Q: What is the target, and where does the binder sit? These are the sequences.

Target: MTATYDYTGKSVLVTGGTKGIGAGIARAFQEAGAEVTVCARTPPASDEFRFVQADVRVPEDVERLVAGFDRLDVVVNNAGGSPYAPLEGTSPRLHARVIELNLTAPLLVAQYAYPLLAAARGAIVMIGSSSGTRPSPGTSAYGAAKAGLHHLARCLAAEWAPHVRVNTVIVGLAATESAAGHYGEHGDGRLGAAIPAGRLATPEDVARACLWLSVPGYVTGAEVRVDGGGEIPYWRHLAGDLAAESAPSRPESALQKGGAPAPPRTLTG

Starting nanobody: QVQLVESGGGLVQAGGSLRLSCAASGSIGDALWTGWYRQAPGKQRELVAAIDIDDWLDYADSVKGRFTLSRDNAKNTVYLQMNSLKPEDTAVYYCNVQYTGNYWGQGTQVTVSS

Predicted structure:
Amino acid sequence: MTATYDYTGKSVLVTGGTKGIGAGIARAFQEAGAEVTVCARTPPASDEFRFVQADVRVPEDVERLVAGFDRLDVVVNNAGGSPYAPLEGTSPRLHARVIELNLTAPLLVAQYAYPLLAAARGAIVMIGSSSGTRPSPGTSAYGAAKAGLHHLARCLAAEWAPHVRVNTVIVGLAATESAAGHYGEHGDGRLGAAIPAGRLATPEDVARACLWLSVPGYVTGAEVRVDGGGEIPYWRHLAGDLAAESAPSRPESALQKGGAPAPPRTLTG
Amino acid sequence: QVQLVESGGGLVQAGGSLRLSCAASGSIGDALWTGWYRQAPGKQRELVAAIDIDDWLDYADSVKGRFTLSRDNAKNTVYLQMNSLKPEDTAVYYCNVQYTGNYWGQGTQVTVSS
């Protein structure tokens, strides 16, 4: 059984929609019949979607982007990300830029899009992150920005009702088309084992939530976790391992010996 | 999928120079961030230099003025020119590219002898 949506005659903007999660969101709206526009700072390799070159951190770019629409029914604020940026080992200038991309830019897009969205009685979906809801060492500025984004969405939902609905999709660890290039072929499988659902989120998982939240209705100010149930508490594994070490001897099956930890992977959602 | 292949590491005397290269199988012009990190034995990985999609550059204070990051979008390659090398620059250097997900190279060893 699948849910289907009809966005025929609707106009949708997906920021950062040329790759990864953003492209998956854009594709889902297009398959639902929407006229989809994506934006990014550089042109994509393909012309799958209508593309507008824009830096969503620059107010003039956002104004020009929005001016190109006759009608705008849905905005998905997806542009975002962060390098691995340990707080003390990264320049203050880079931290400021991370906050700008992940919090200020969605604010600017929402601000400039509001007149068209209100006229259409449309919706905004903010793409948040589990890094904004639980500690994320190595990406603390990103996590702070995403926590702020979640709260901004709640504020705007109250402020702009009943004309524009504003909701957040909180994305957990996600696999993208480019996820295979890490420290060995098994990296994504190991991370999947830490997730109750047994796998990373896909762009399609996120897109399904965006389609649902963008349908006119009674949902505004909501935060929807698309994280496969979150993360299995690591202390449960440690407690199990300690209990296993105290148990009677196992059969002569091989005793596993742990290796050196892999370098950290930076995951953004 | 994106693969990153690093090259240019090696052994050099203090005061010398090296140029690291990172060739990407995908377009680096689309990346939100591209950077070089390093990790010395017993230390945490640190960000050495980063460039964003607008060619905005930032450097760790310890390397500012000595290292230069550059990007060739036509060749999908990012470079780190390392001048006036010091023994404390000894580390494994990693290339990282971020689109919506993060991609790391395997690392290249830089050893600076005194």

A: The target is an actinomycete NAD(P)-dependent dehydrogenase of the short-subunit alcohol dehydrogenase family. The site spans loops and helices, including the target's Ser82–Tyr84 loop, Leu94, Arg41, Arg93 and Arg97. None of these binders has been made or assayed; structures and outcomes alike are computed. Numbering is sequential along each chain, not by an antibody scheme. Each step modifies the best design so far, called the parent.

Q: What does the replacement Y99N do?

A: The binder's Tyr99, in CDR3, has no lasting target contact. The replacement is predicted to be neutral, so the parent stays. Asn99 only grazes target Lys19, and contacts gained elsewhere bring no net benefit.

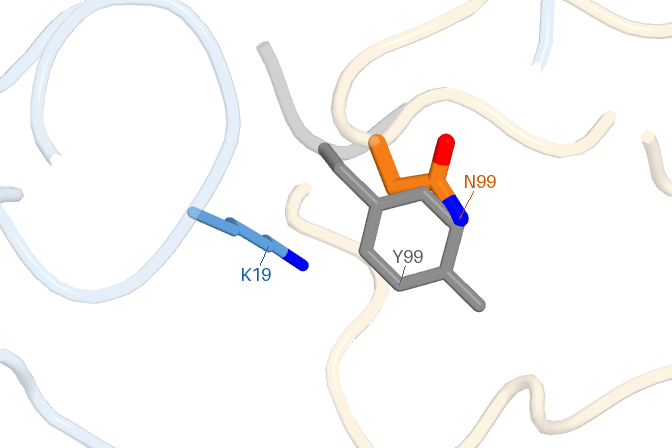
Y99N near target Lys19, with the old side chain gray, the new one orange and target residues blue. Each close-up shows one of several predicted models, with close polar atoms joined by dashes; the description keeps to bonds found in a majority of the models.

Q: What about W33H?

A: Trp33, in CDR1, rests against target Ser82, Pro83 and Leu94. The variant greatly underperforms the parent in silico and is dropped. No reliable pose emerges; histidine is probably too small and polar to replace the broad indole ring.

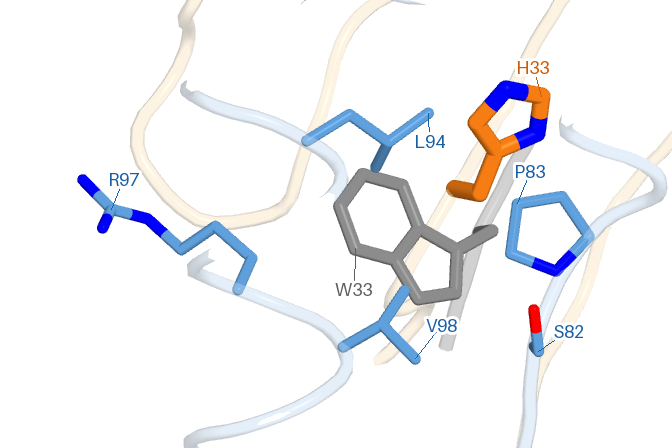
W33H with target Ser82, Pro83 and Leu94.

Q: And its neighbor, with L32D?

A: Leu32 makes no consistent contact with the target. This replacement is predicted to be highly beneficial and gives the new parent. Asp32 forms a salt bridge with target Lys19, which also hydrogen-bonds to the binder's Asp30 backbone. Pairing an available positive charge likely explains the gain.

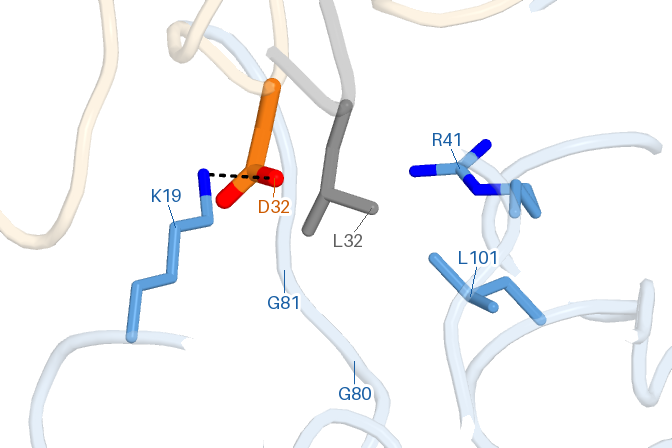
L32D with target Lys19 and Arg41.

Q: How does G29S+Y99F+G101I fare?

A: Gly29 and Tyr99 lack steady partners, while Gly101 brushes target Thr176. The combination is superior by the score, and all three carry forward. In a shifted pose, Phe99 meets target Ser178 and Ile101 meets target Leu191; Ser29 stays unengaged, and binder Asp30 loses its backbone bond. Added hydrophobic packing may help, but no single replacement can take the credit.

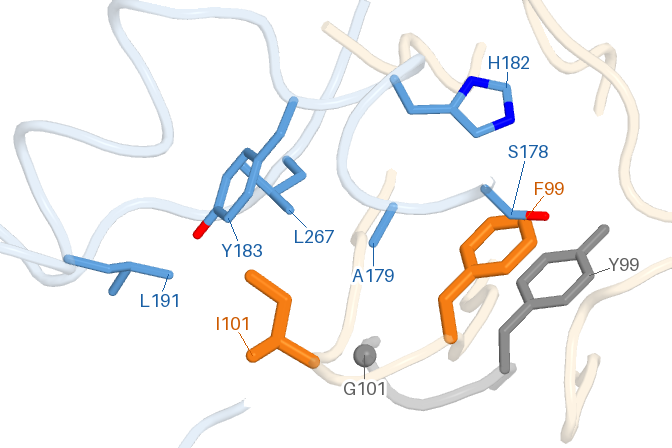
Y99F and G101I with target Ser178 and Leu191.

Q: What happens with G26L+D58G+Y59W?

A: Gly26 grazes target His182. In CDR2, Asp58 hydrogen-bonds to target Ser91, pairs with Arg93 and touches Leu94, while the binder's Tyr59 backbone bonds to that same arginine. The set is predicted to be deleterious and is discarded. Leu26 lies against target His182 and the Trp59 backbone bonds to target Ser91, but Gly58 keeps almost no contact. The pose shifts, also breaking salt bridges to target Lys19 and Arg97. Lost charge pairing is a plausible cause, though the replacements cannot be separated.

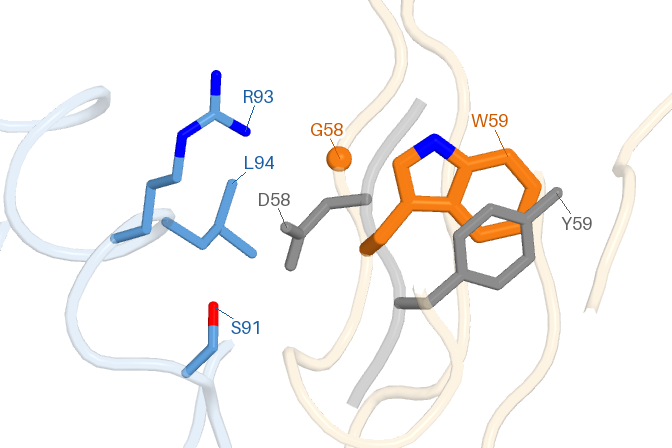
D58G and Y59W with target Ser91, Arg93 and Leu94.

Q: What does W56S do?

A: Trp56, in CDR2, lies against target Leu94 and Arg97. The variant is far inferior by the score, so tryptophan stays. Ser56 hydrogen-bonds to target Arg41, but the pose moves, and binder Asp32 and Asp52 each lose a salt bridge. New contacts apparently cannot compensate for losing the large aromatic surface.

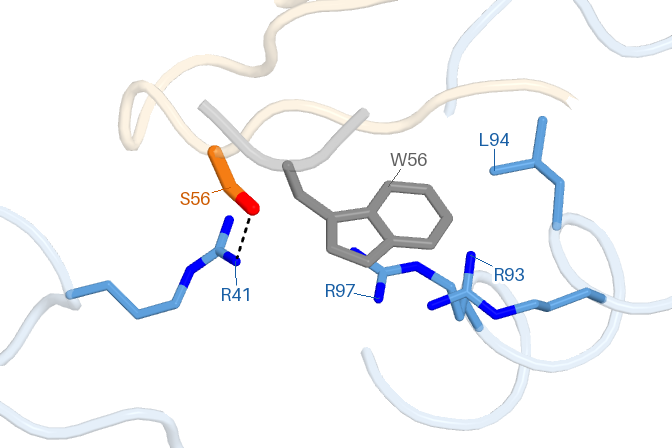
W56S with target Arg41, Leu94 and Arg97.

Q: And N102H?

A: Asn102, in CDR3, lightly touches target Tyr84 and Leu267. Histidine is predicted to be tolerated, without displacing the parent. With a pose shift, it contacts target Pro83, Tyr84 and Thr266, hydrogen-bonding to the Thr266 backbone. These added contacts do not explain the flat result.

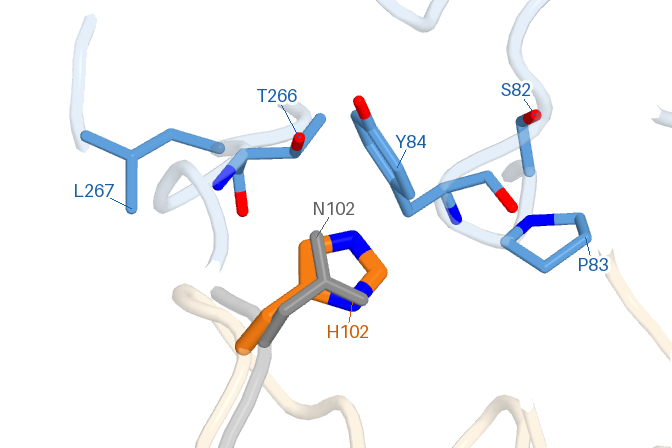
N102H with target Pro83, Tyr84 and Thr266.

Q: How about W33L+D52E+N102L?

A: Trp33 covers target Ser82, Pro83 and Leu94; Asp52 forms salt bridges with target Arg41 and Arg97; Asn102 has only its glancing contacts. Together the replacements are predicted to be severely damaging, and none is kept. The binder sits differently, with Leu33 on target Pro83, Glu52 on target Leu94 and Leu102 on target Tyr84. Losing both the ring and the charge pairs probably matters, but their shares are unknown.

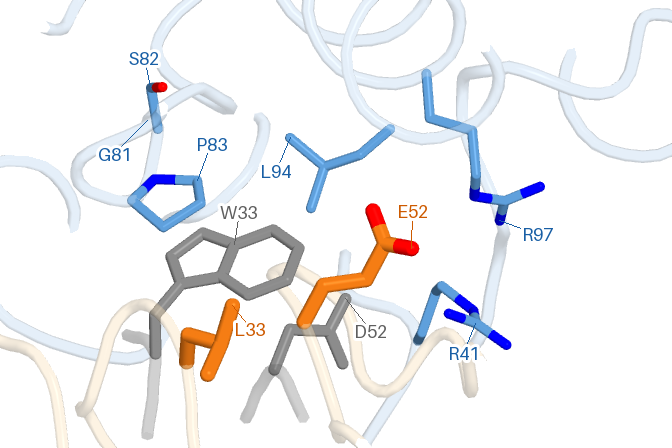
W33L and D52E with target Arg41, Pro83, Leu94 and Arg97.

Q: What comes of Q98F?

A: Gln98, in CDR3, hydrogen-bonds to the backbone of target Ser82 and leans on Pro83. In silico, the variant underperforms by a wide margin and is rejected. Phe98 only skims target Ser82, and the shifted binder loses contacts with target Gly89 and Thr42. A rigid, bulky ring may fit poorly against this loop.

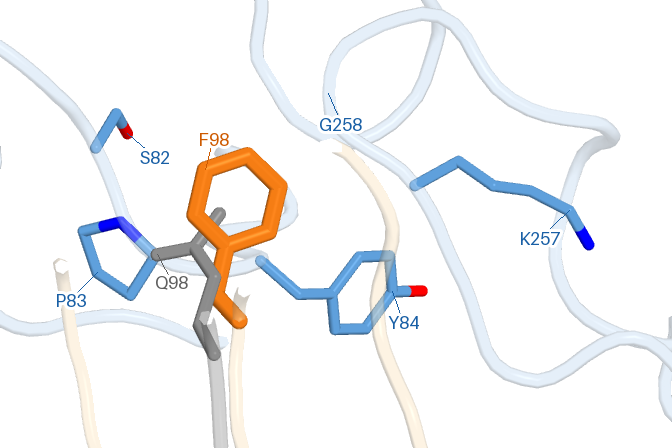
Q98F with target Ser82, Pro83 and Tyr84.

Q: And Y103G?

A: Tyr103 brushes target Ala179, Tyr183 and Leu267. Removing its side chain is predicted to be neutral, and the parent stands. Gly103 grazes target Arg265 in a shifted pose. Binder Asp52 loses its bridge to target Arg41, and binder Gln98 its bond to target Ser82, suggesting that neither link is indispensable in every pose.

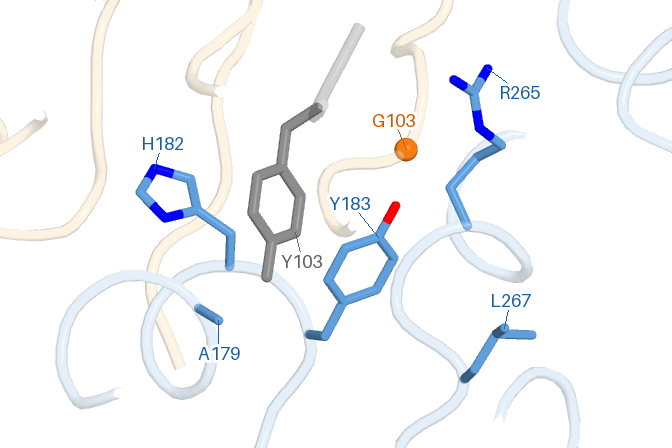
Y103G with target Ala179, Tyr183 and Arg265.

Q: What does D52I do?

A: In the parent, Asp52 pairs with target Arg41 and Arg97. Isoleucine is predicted to be strongly deleterious and is not adopted. The binder has no dependable pose, probably because a hydrophobic side chain cannot balance either positive charge.

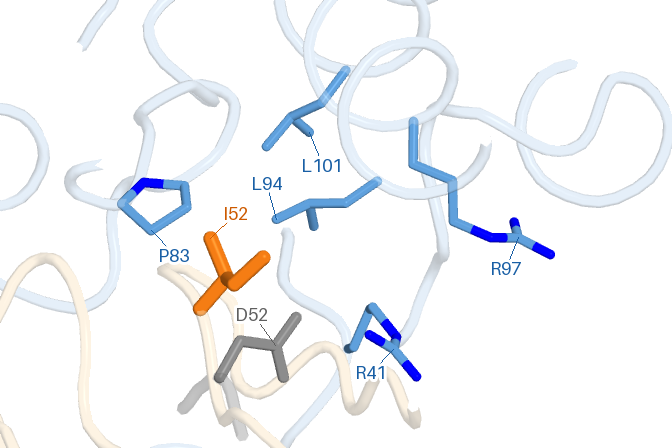
D52I with target Arg41 and Arg97.

Q: How does the reversal F99Y compare?

A: Phe99 rests on target Ser178. The two versions are about level by the score, so phenylalanine remains. Tyr99 keeps that contact despite a pose shift, which suggests that Y99F contributes little to the earlier combined gain.

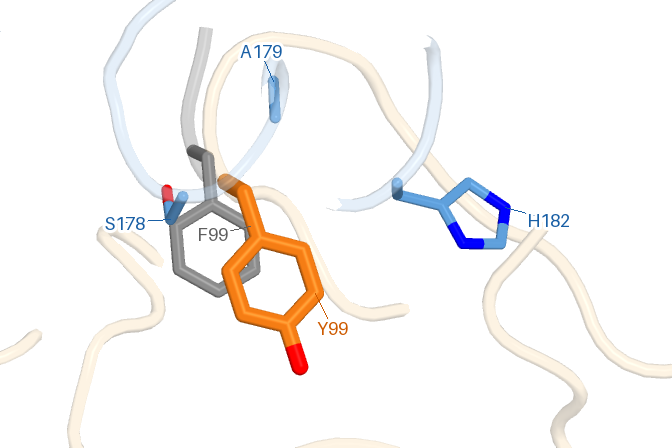
F99Y with target Ser178, Ala179 and His182.

Q: What about T100L?

A: Thr100, in CDR3, touches target Ala174 and hydrogen-bonds to its backbone. The leucine variant underperforms in silico and is set aside. As the pose shifts, Leu100 contacts target Ala174 and Tyr183, and the binder's backbone at positions 100 and 101 bonds to that tyrosine. Despite these additions, a larger nonpolar side chain may suit this spot less well.

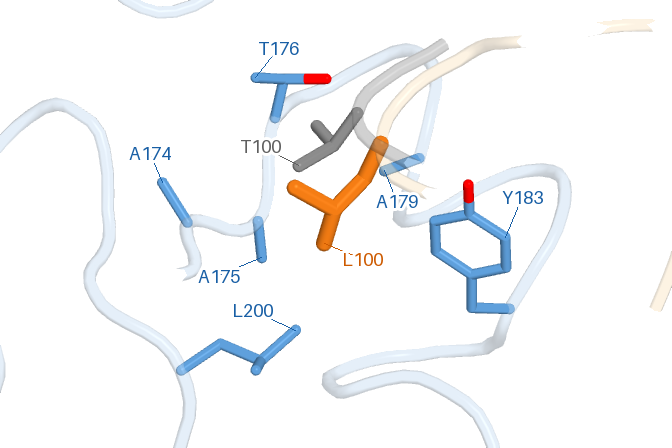
T100L with target Ala174 and Tyr183.

Q: And T100N?

A: The parent still has Thr100 bonded to target Ala174. Asparagine is predicted to be advantageous and joins the parent. The pose shifts, and the Asn100 backbone hydrogen-bonds to target Thr268 instead. A small polar residue may be preferred here, though a backbone bond does not explain the advantage over threonine.

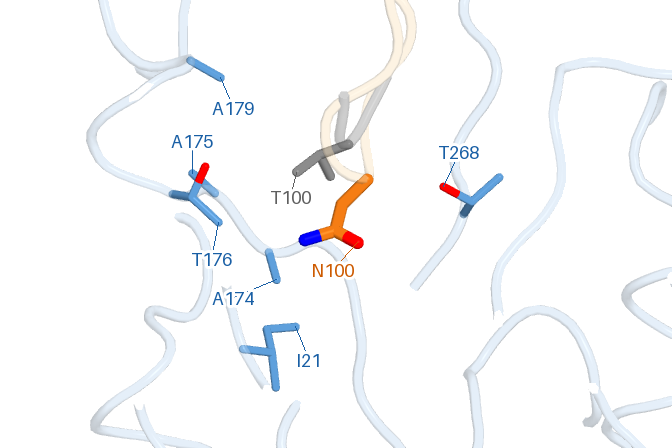
T100N with target Ala174 and Thr268.

Q: How does G26K+D30K+F99E fare?

A: Gly26 now grazes target Tyr183, Asp30 brushes target Lys19 and Ser178, and Phe99 lies on target Ala179 and Tyr183. The combination is inferior by the score, leaving the parent unchanged. Lys26 finds no steady partner, the Lys30 backbone bonds to target Lys19, and Glu99 meets target Thr176. Binder Tyr103 also loses its packing against target Tyr183. Reduced aromatic packing or positive charge near target Lys19 could be responsible; this step isolates neither.

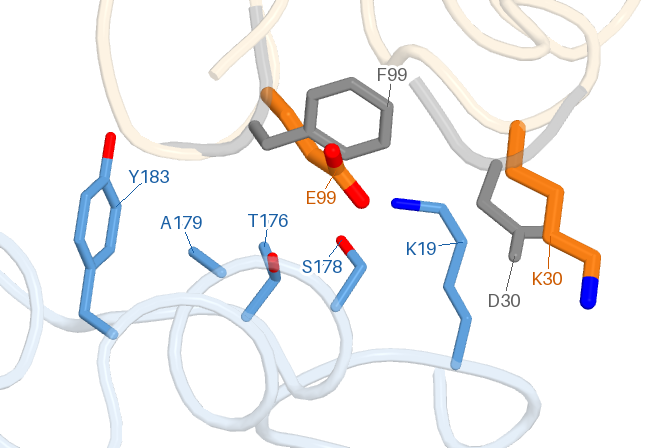
D30K and F99E with target Lys19, Thr176 and Tyr183.

Q: Which design is best overall?

A: The one carrying G29S+L32D+Y99F+T100N+G101I. It far outperforms the starting nanobody in silico, and its interface is confidently predicted.

Final sequence: QVQLVESGGGLVQAGGSLRLSCAASGSISDADWTGWYRQAPGKQRELVAAIDIDDWLDYADSVKGRFTLSRDNAKNTVYLQMNSLKPEDTAVYYCNVQFNINYWGQGTQVTVSS

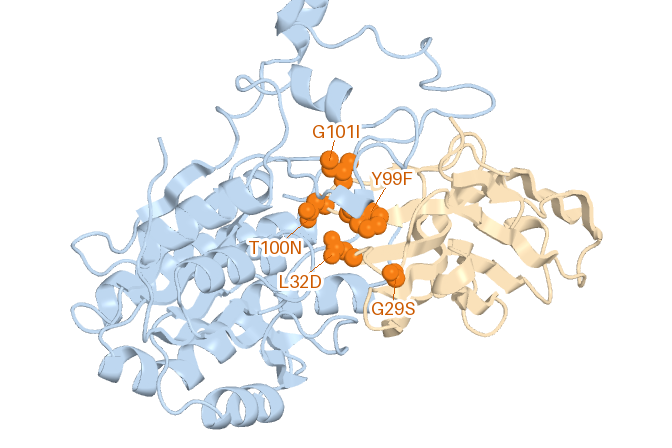
The final complex, with the target pale blue, the binder pale orange and side chains that differ from the start as orange spheres.

Q: What does this target want from a binder?

A: The predictions favor large aromatics surrounded by acidic residues. Binder Trp33 and Trp56 cover the patch around target Leu94, while binder Asp32 pairs with target Lys19, and binder Asp52 with target Arg41 and Arg97. The binder's Asp54 and Asp58 add salt bridges, and its framework Tyr37 and Trp104 meet target Tyr84, though no step isolates their contributions.

In CDR3, the predictions favor glutamine over phenylalanine at 98, asparagine over threonine or leucine at 100, and possibly a hydrophobic residue at 101 against target Leu191. Binder positions 99, 102 and 103 appear more forgiving. The changes to avoid are shrinking Trp33 or Trp56, removing the charge at 32 or 52, and placing bulky nonpolar side chains at 98 or 100.